A single tryptophan stands out in the target, an archaeal PRC-barrel domain-containing protein. It lies in a loop, at a site it shares with leucines, acidic side chains and a histidine. The binder is an antibody Fv. All structures here, and every gain, loss or tie, are computational estimates rather than measurements.

Target: MAVFANEVMGRDVVDSHNEKLGEITDLIIDKLSGSVTQIVVVLEGNLDPTLLPWDYRDGRMMIPIDDVARISNRIHLRK

Starting design: VH: QVQLVESGGVVVQPGGSLRLSCAASGFTFDDHFMHWVRQAPGKGLEWVSLISDDGTKKHYSDSVKGRFTISRDNSKNSLYLQMNSLRTEDTALYYCAKAGLRLIYLTPMDAWGQGTLVTVSS VL: QSVLTQPPSASGTPGQRVTISCSGSSADLAKANFNWYQHLPGTAPKLLIYSNNKRPSGVPDRFSGSKSGTSASLAISGLQSEDEADYYCAAWVPGIGLVFGGGTKLTVL

This is the structural model for those sequences.
């Protein structure tokens, strides 16, 4: 199953217990392979990125696509 | 049932070193961030340190930074606190505490041990 | 002056409602989650409220939490004699770590 990227932008990103981490704002695509490698997430303001296992730069969290379990009306992470 | 049992608290001299241990049972230890919290006699609770579930993220209060090291051994369900350059103000009951499982609840401590007493005195 | 300030004491009579304040001194607390702990003498502390207003399983609904700006409040309705304890607010502050308030000794008269 596939979705358009613009339909996914702004969806909630949630942990395995359905708790909101933030919203997806972008995708990272490897330009050699054309594969989506990461999602870009703006975190909820109450979260400290230094406690999370992912790279954080300029207000944005880079979550590897392999950590995404499924995409519905929300983006569900494996953890 | 969740259990956290601290040990290693003794009387030490200022400038000395001491290692505290916390044995965990009744939950999946390697799924949880862990904390040390202390309470000096007649004082309130003071957070000391936390360590992430896989041990890769460590944070310390300013009062202990550079002197204390938190660590864990997930194969032994054990949490440790190495305390160096001890001062009299480090005298306290030291608690081991378990964070919740969820990402947004990594800092709330939902189970605590009974504490181990460290006394730093000449 | 601590980052989180609580009154040193509070009191009430059985059946009344009591509130305990937790005043934050840093603007960074505006987006923080506040937690509350109950500490009965001679026992380990117990998590009472997390994420500002949520109760762990086993905590009675007469305990409630709220947040306004950089401050938090714990309310205890239907006060009981066993509620006599020390109460601590806490929050994670980026760059500092986990901060506790100074604690409030609640006396049930």
């Amino acid at each position: 199953m596939a979705v358009f990227a613009n339909e996914v932008m702004g969806r909630d990103v949630v942990d395995s217990h359905n708790e909101k981490l933030g919203e997806i704002t972008d995708l990272i695509i490897d330009k050699l392979s054309g594969s989506v490698t990461q999602i870009v997430v703006v975190l909820e303001g109450n979260l400290d990125p230094t406690l999370l296992p992912w790279d954080y730069r300029d207000g944005r969290m880079m979550i590897p696509i392999d950590d995404v379990a499924r995409i519905s009306n929300r983006i569900h992470l494996r953890k | 049932q969740v259990q956290l049992v601290e040990s290693g608290g003794v009387v030490v001299q200022p400038g000395g070193s001491l290692r505290l241990s916390c044995a965990a049972s009744g939950f999946t230890f390697d799924d949880h961030f862990m904390h040390w919290v202390r309470q000096a006699p007649g004082k309130g609770l003071e957070w000391v340190s936390l360590i992430s579930d896989d041990g890769t993220k460590k944070h310390y209060s300013d009062s202990v930074k550079g002197r204390f090291t938190i660590s864990r051994d997930n194969s032994k369900n054990s949490l440790y606190l190495q305390m160096n350059s001890l001062r009299t103000e480090d005298t306290a009951l030291y608690y081991c505490a378990k964070a919740g499982l969820r990402l947004i609840y990594l800092t709330p401590m939902d189970a605590w041990g009974q504490g181990t007493l460290v006394t730093v005195s000449s | 002056q601590s980052v989180l300030t609580q009154p040193p004491s509070a009191s009430g009579t059985p059946g009344q409602r009591v509130t305990i304040s937790c005043s934050g001194s840093s603007a960074d607390l505006a987006k923080a989650n506040f937690n509350w702990y109950q500490h009965l003498p001679g026992t380990a502390p117990k998590l009472l409220i997390y994420s500002n207003n949520k109760r762990p399983s086993g905590v009675p609904d007469r305990f409630s939490g709220s947040k306004s700006g950089t401050s938090a409040s714990l309310a205890i309705s239907g006060l009981q004699s066993e509620d006599e304890a020390d109460y601590y607010c806490a929050a994670w502050v980026p760059g500092i770590g986990l901060v506790f308030g100074g604690g409030t000794k609640l006396t049930v008269l």

H: and L: mark the antibody's heavy and light chains, each numbered sequentially. Residues without a prefix belong to the target.

## Design 1

Q: How does H:R102L/H:Y105F/L:N33G look for binding?

A: Very poor: predicted binding falls far below the start. In CDR-H3, H:Arg102 originally touches His17 and forms a salt bridge with Glu19, to which H:Tyr105 hydrogen-bonds. L:Asn33 grazes Asn46. The variant has no reliable pose. Removing both polar links to Glu19 may be responsible, but no substitution is tested alone.

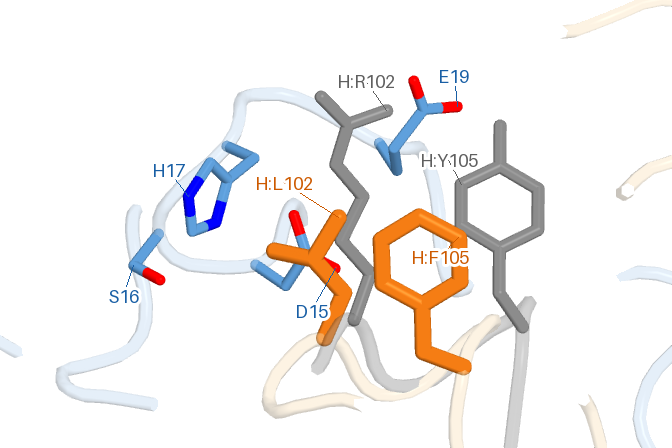
H:R102L/H:Y105F beside Asp15, His17 and Glu19, with old side chains gray, new ones orange and target residues blue. Only one of the repeated predictions is pictured each time, with dashes for its possible hydrogen bonds; the text follows the consensus of the predictions, so the two can differ.

## Design 2

Q: Does H:L50Y/H:I104T retain less affinity than the running best?

A: Yes, far less is predicted. H:Leu50 in CDR-H2 rests against Leu51, and H:Ile104 in CDR-H3 against Glu19 and Leu47. The variant cannot be placed confidently. Tyrosine's bulk, threonine's polarity or both could disturb this packing.

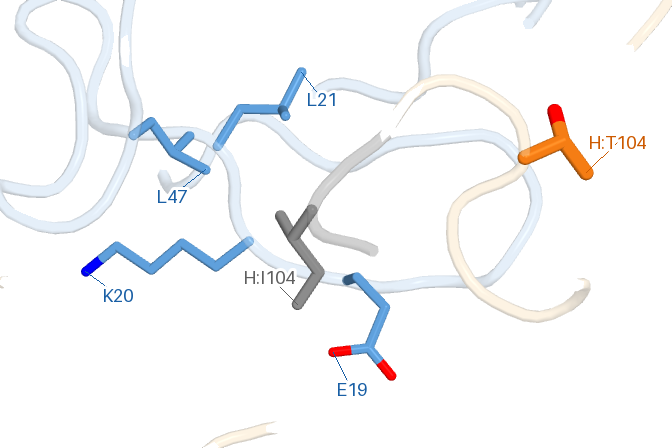
H:I104T laid onto the earlier pose, near Glu19, Leu21 and Leu47.

## Design 3

Q: Which binds more tightly, H:L103A/L:P94A or the running best?

A: Neither; they are predicted to be about equal. H:Leu103 in CDR-H3 meets Asp15, Leu21, Leu52 and Trp54, whereas alanine makes no lasting contact. Position L:94 in CDR-L3 now only brushes Asp48. H:Tyr105 takes over Leu47 from H:Ile104 and L:Lys31 reaches Asn46, which may compensate. The starting design stays.

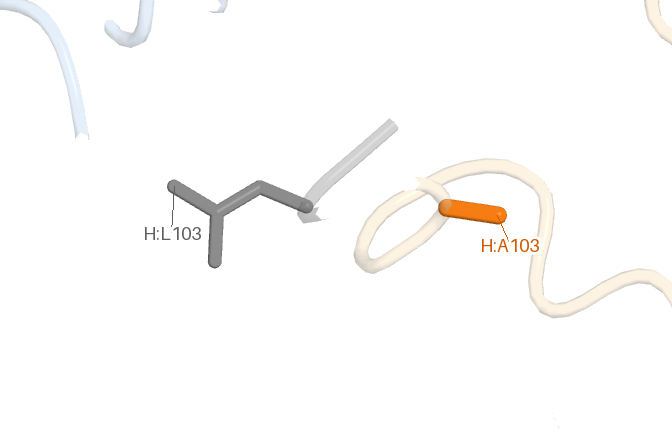
H:L103A, with the old binder laid onto the new pose and no target residue close enough to draw.

## Design 4

Q: What does H:I104G do to complex formation?

A: It is predicted to disfavour it strongly. Glycine removes the side chain lying against Glu19 and Leu47, and no dependable pose emerges. Together with design 2, this suggests a need for hydrophobic bulk here, though glycine may also loosen the loop.

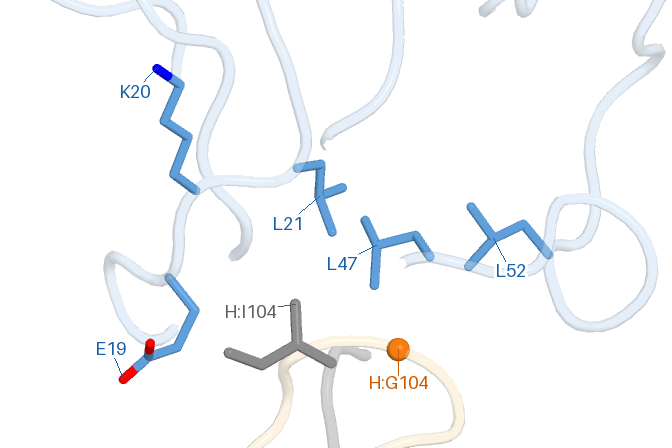
H:I104G near Glu19, Leu21, Leu47 and Leu52.

## Design 5

Q: Does L:P94I bind more tightly than the running best?

A: Yes, by prediction, and it becomes the running best. Proline and isoleucine both lie against Asp48, so the contacts do not explain the gain. Isoleucine may offer a better-fitting nonpolar surface.

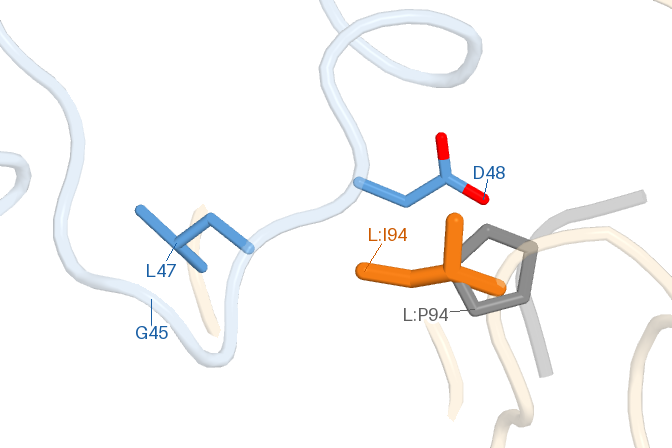
L:P94I beside Gly45, Leu47 and Asp48.

## Design 6

Q: Might H:L101I/H:L103I bind more poorly?

A: No, similar binding is expected, and the running best stands. Neither residue at H:101 holds a contact in these models. H:Ile103 keeps Trp54 but gives up leucine's contacts with Leu21 and Lys79, apparently at little cost.

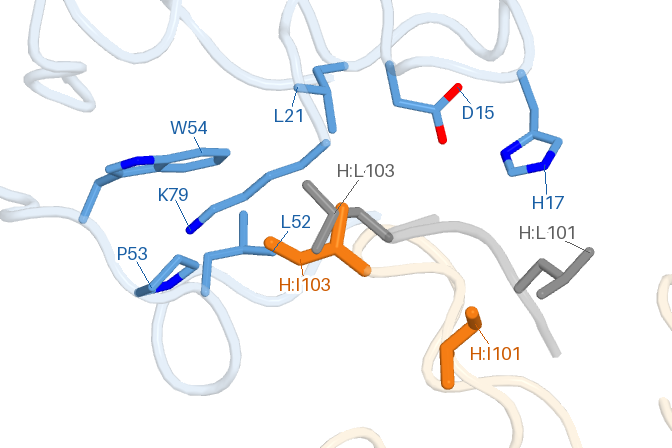
H:L101I/H:L103I with His17, Leu21, Trp54 and Lys79.

## Design 7

Q: How does H:K57R/H:R102S look for binding?

A: Promising: predicted binding improves, and both substitutions carry forward. H:Lys57 in CDR-H2 only skims the stretch from Thr50 to Pro53. Arginine, with its broad hydrogen-donating tip, lies along Leu51, Leu52 and Pro53 and bonds to Leu51's backbone.

H:Ser102 trades arginine's His17 contact for a hydrogen bond to Asp15. The H:Leu103 backbone also bonds to Asp15, and H:Leu101 meets His17. Either substitution, or both, could supply the gain.

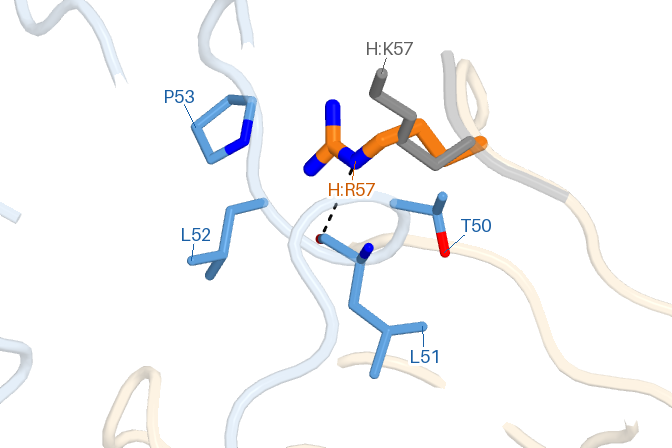
H:K57R alongside Thr50, Leu51, Leu52 and Pro53.

## Design 8

Q: Does L:G95S retain less affinity than the running best?

A: Yes, it is predicted to retain less and is dropped. Both residues merely graze Asp48, and H:Ser102 even gains contact with His17, so the contacts leave the loss unexplained. CDR-L3 may need glycine's backbone freedom.

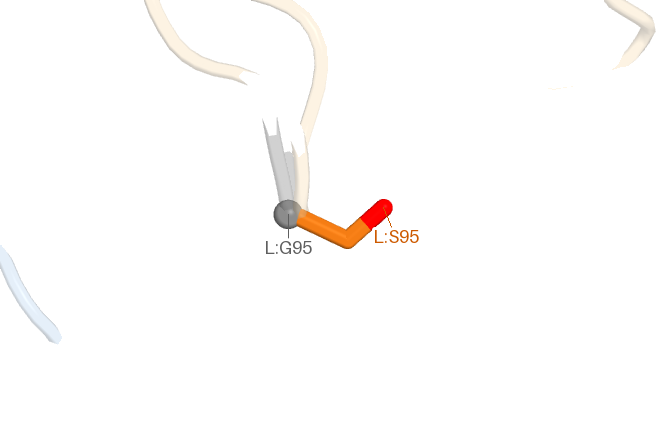
L:G95S, with no target residue close enough to draw.

## Design 9

Q: Which binds more tightly, H:L50I/H:L101W/H:Y105R or the running best?

A: They look equivalent in the prediction, so the running best remains. H:Ile50 still meets Leu51, and H:Trp101 still meets His17. H:Arg105 replaces tyrosine's hydrogen bond and packing at Glu19 with a salt bridge. However, H:Ser102 loses its Asp15 bond and H:Leu103 loses Leu52, so gains and losses may cancel.

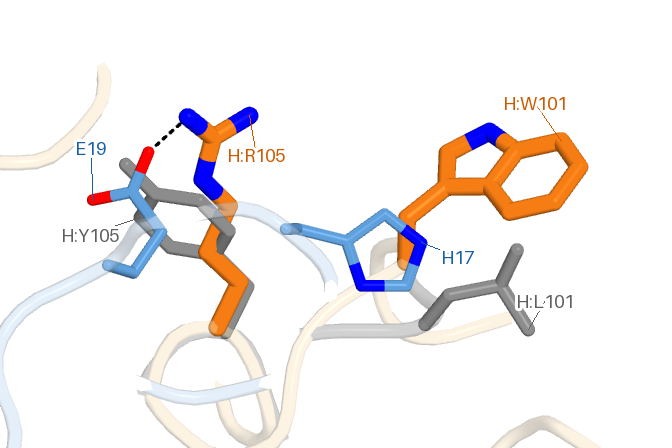
H:L101W/H:Y105R beside His17 and Glu19.

## Design 10

Q: What does H:L101S/L:L29I do to complex formation?

A: It is predicted to favour it, making this the running best. Where leucine only leans on His17, H:Ser101 hydrogen-bonds to it. H:Ser102 also meets His17, and H:Ile104 reaches Leu21. Position L:29 in CDR-L1 holds no target contact either way. The new bond is a plausible cause, though an indirect light-chain effect remains possible.

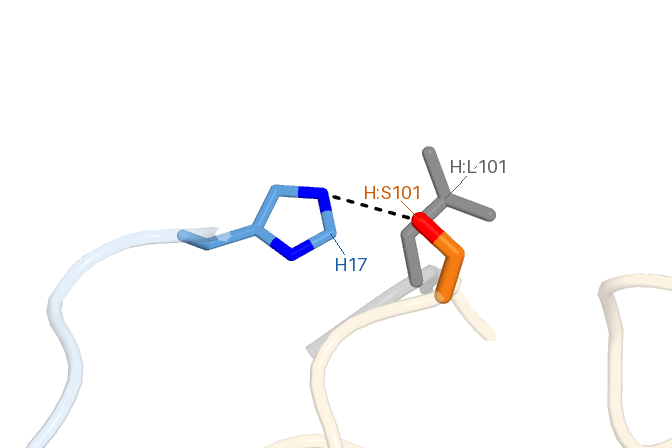
H:L101S beside His17.

## Design 11

Q: Does H:P108V/H:D110E/L:G97N bind more tightly than the running best?

A: Yes, tighter binding is predicted, and all three are kept. None of these CDR-H3 and CDR-L3 positions steadily touches the target, before or after. The only new contact is L:Lys31 against Gly45, so any benefit is probably indirect, perhaps through loop shape.

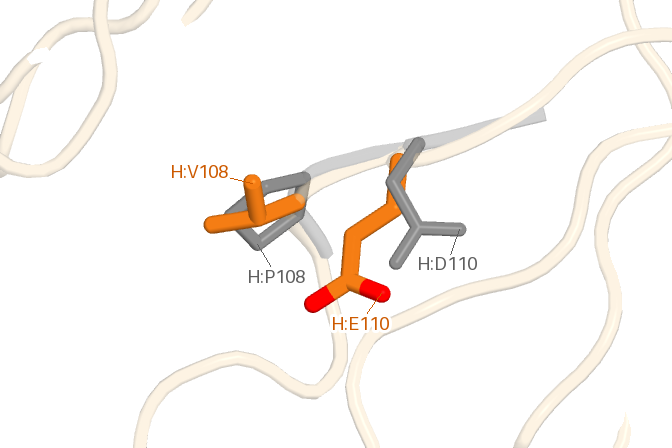
H:P108V/H:D110E, with no target residue close enough to draw.

## Design 12

Q: Might H:S102N/H:L103I bind more poorly?

A: Yes, much poorer binding is expected. H:Asn102 hydrogen-bonds to His17 instead of Asp15. H:Ile103 keeps its backbone bond to Asp15 but loses Leu21 and Lys79. Since design 6 tolerates that isoleucine, suspicion falls on asparagine, although the surrounding loop has changed since then.

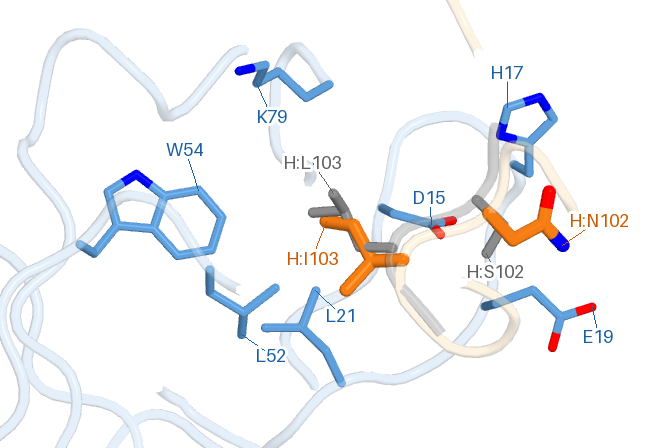
H:S102N/H:L103I with Asp15, His17, Leu21, Trp54 and Lys79.

## Design 13

Q: How does H:F33M/H:L50Y/H:L103S look for binding?

A: Very poor; predicted binding deteriorates sharply. H:Met33 in CDR-H1 and H:Tyr50 still contact Leu51, joined by H:Leu106. H:Ser103 keeps the backbone bond to Asp15 but loses all of leucine's packing, including Leu21, Leu52 and Trp54. That loss may matter, yet alanine is tolerated in design 3, and H:Tyr50 also features in design 2's decline. The cause remains unresolved.

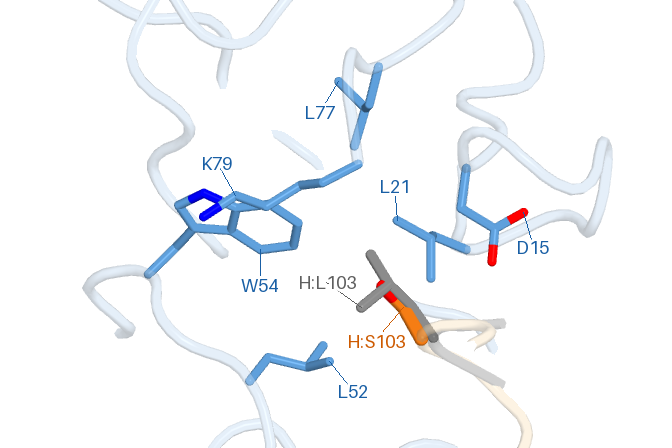
H:L103S near Asp15, Leu21, Leu52, Trp54 and Lys79.

## Design 14

Q: Does H:S102R/L:I94P retain less affinity than the running best?

A: Yes, less is predicted. H:Arg102 forms a salt bridge with Asp15, but H:Ser101 loses its His17 bond and H:Leu103 lets go of Asp15. L:Pro94 keeps Asp48 while exchanging Leu47 for Asn46, undoing design 5's substitution. New contacts from H:Leu106 to Leu51 and the L:Gly95 backbone to Asp48 apparently fail to compensate.

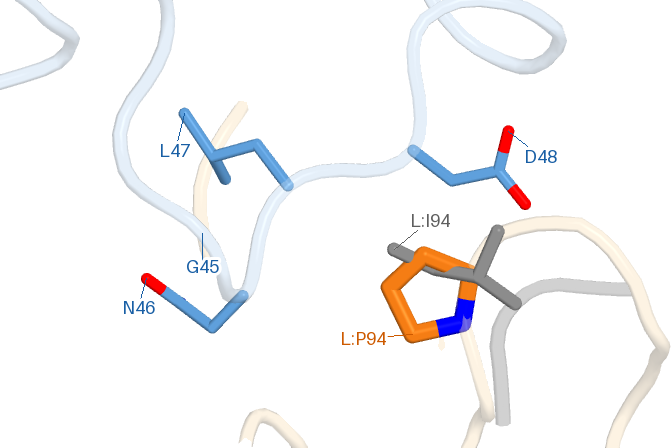
L:I94P beside Asn46, Leu47 and Asp48.

## Design 15

Q: Which binds more tightly, H:S102R/L:W92H or the running best?

A: The running best, by a wide predicted margin. H:Arg102 again pairs with Asp15 while its neighbours lose the same contacts, suggesting that it disrupts their arrangement. In CDR-L3, H-bonding to Asp48 survives with L:His92, but the smaller ring loses tryptophan's contact with Leu51. That may deepen the decline, despite H:Leu106 reaching Leu51 and L:Lys54 pairing with Glu19.

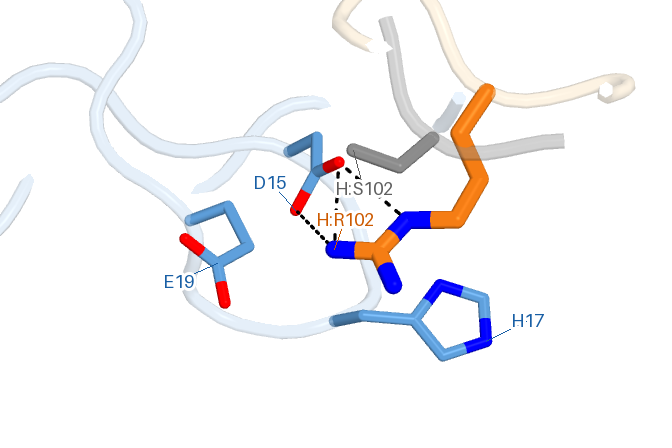
H:S102R beside Asp15, His17 and Glu19.

## What this target wants

Design 11 is the best overall, with a confidently modelled interface and far better predicted binding than the start. It carries H:K57R/H:L101S/H:R102S/H:P108V/H:D110E and L:L29I/L:P94I/L:G97N.

Final design: VH: QVQLVESGGVVVQPGGSLRLSCAASGFTFDDHFMHWVRQAPGKGLEWVSLISDDGTRKHYSDSVKGRFTISRDNSKNSLYLQMNSLRTEDTALYYCAKAGSSLIYLTVMEAWGQGTLVTVSS VL: QSVLTQPPSASGTPGQRVTISCSGSSADIAKANFNWYQHLPGTAPKLLIYSNNKRPSGVPDRFSGSKSGTSASLAISGLQSEDEADYYCAAWVIGINLVFGGGTKLTVL

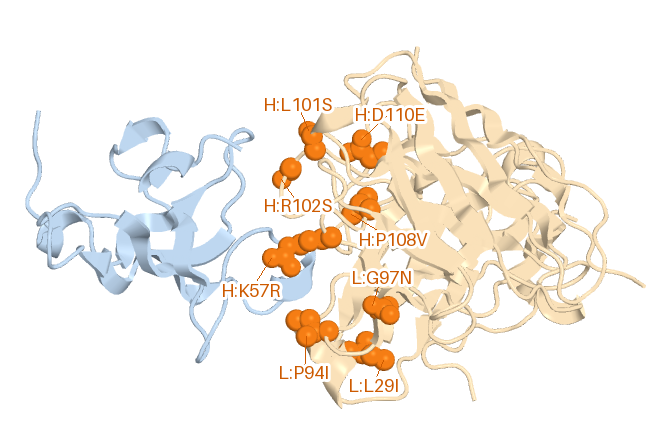
The final complex, with the target pale blue, the binder pale orange and side chains that differ from the start as orange spheres.

The predictions favour surrounding Leu51 with nonpolar and aromatic side chains: H:Phe33, H:Leu50 and L:Trp92, the last also bonding to Asp48. H:His59 bonds to Thr50, and H:Arg57 follows Leu51 to Pro53, now bonding to Leu52's backbone. H:Asp53 pairs with Lys79.

In CDR-H3, they favour small hydroxyl side chains at H:101 and H:102, facing His17 and Asp15, followed by hydrophobic ones. H:Leu103 reaches Leu21, Leu52 and Trp54, though some designs tolerate its replacement. H:Ile104 covers Leu47 and joins H:Tyr105 against Glu19. The clearest individual preferences are isoleucine over glycine at H:104, isoleucine over proline at L:94, and glycine over serine at L:95.

On the less certain evidence of combined substitutions, the predictions argue against tyrosine at H:50, larger residues in place of H:Ser102, threonine at H:104, histidine at L:92, and removing both original polar links to Glu19 at once.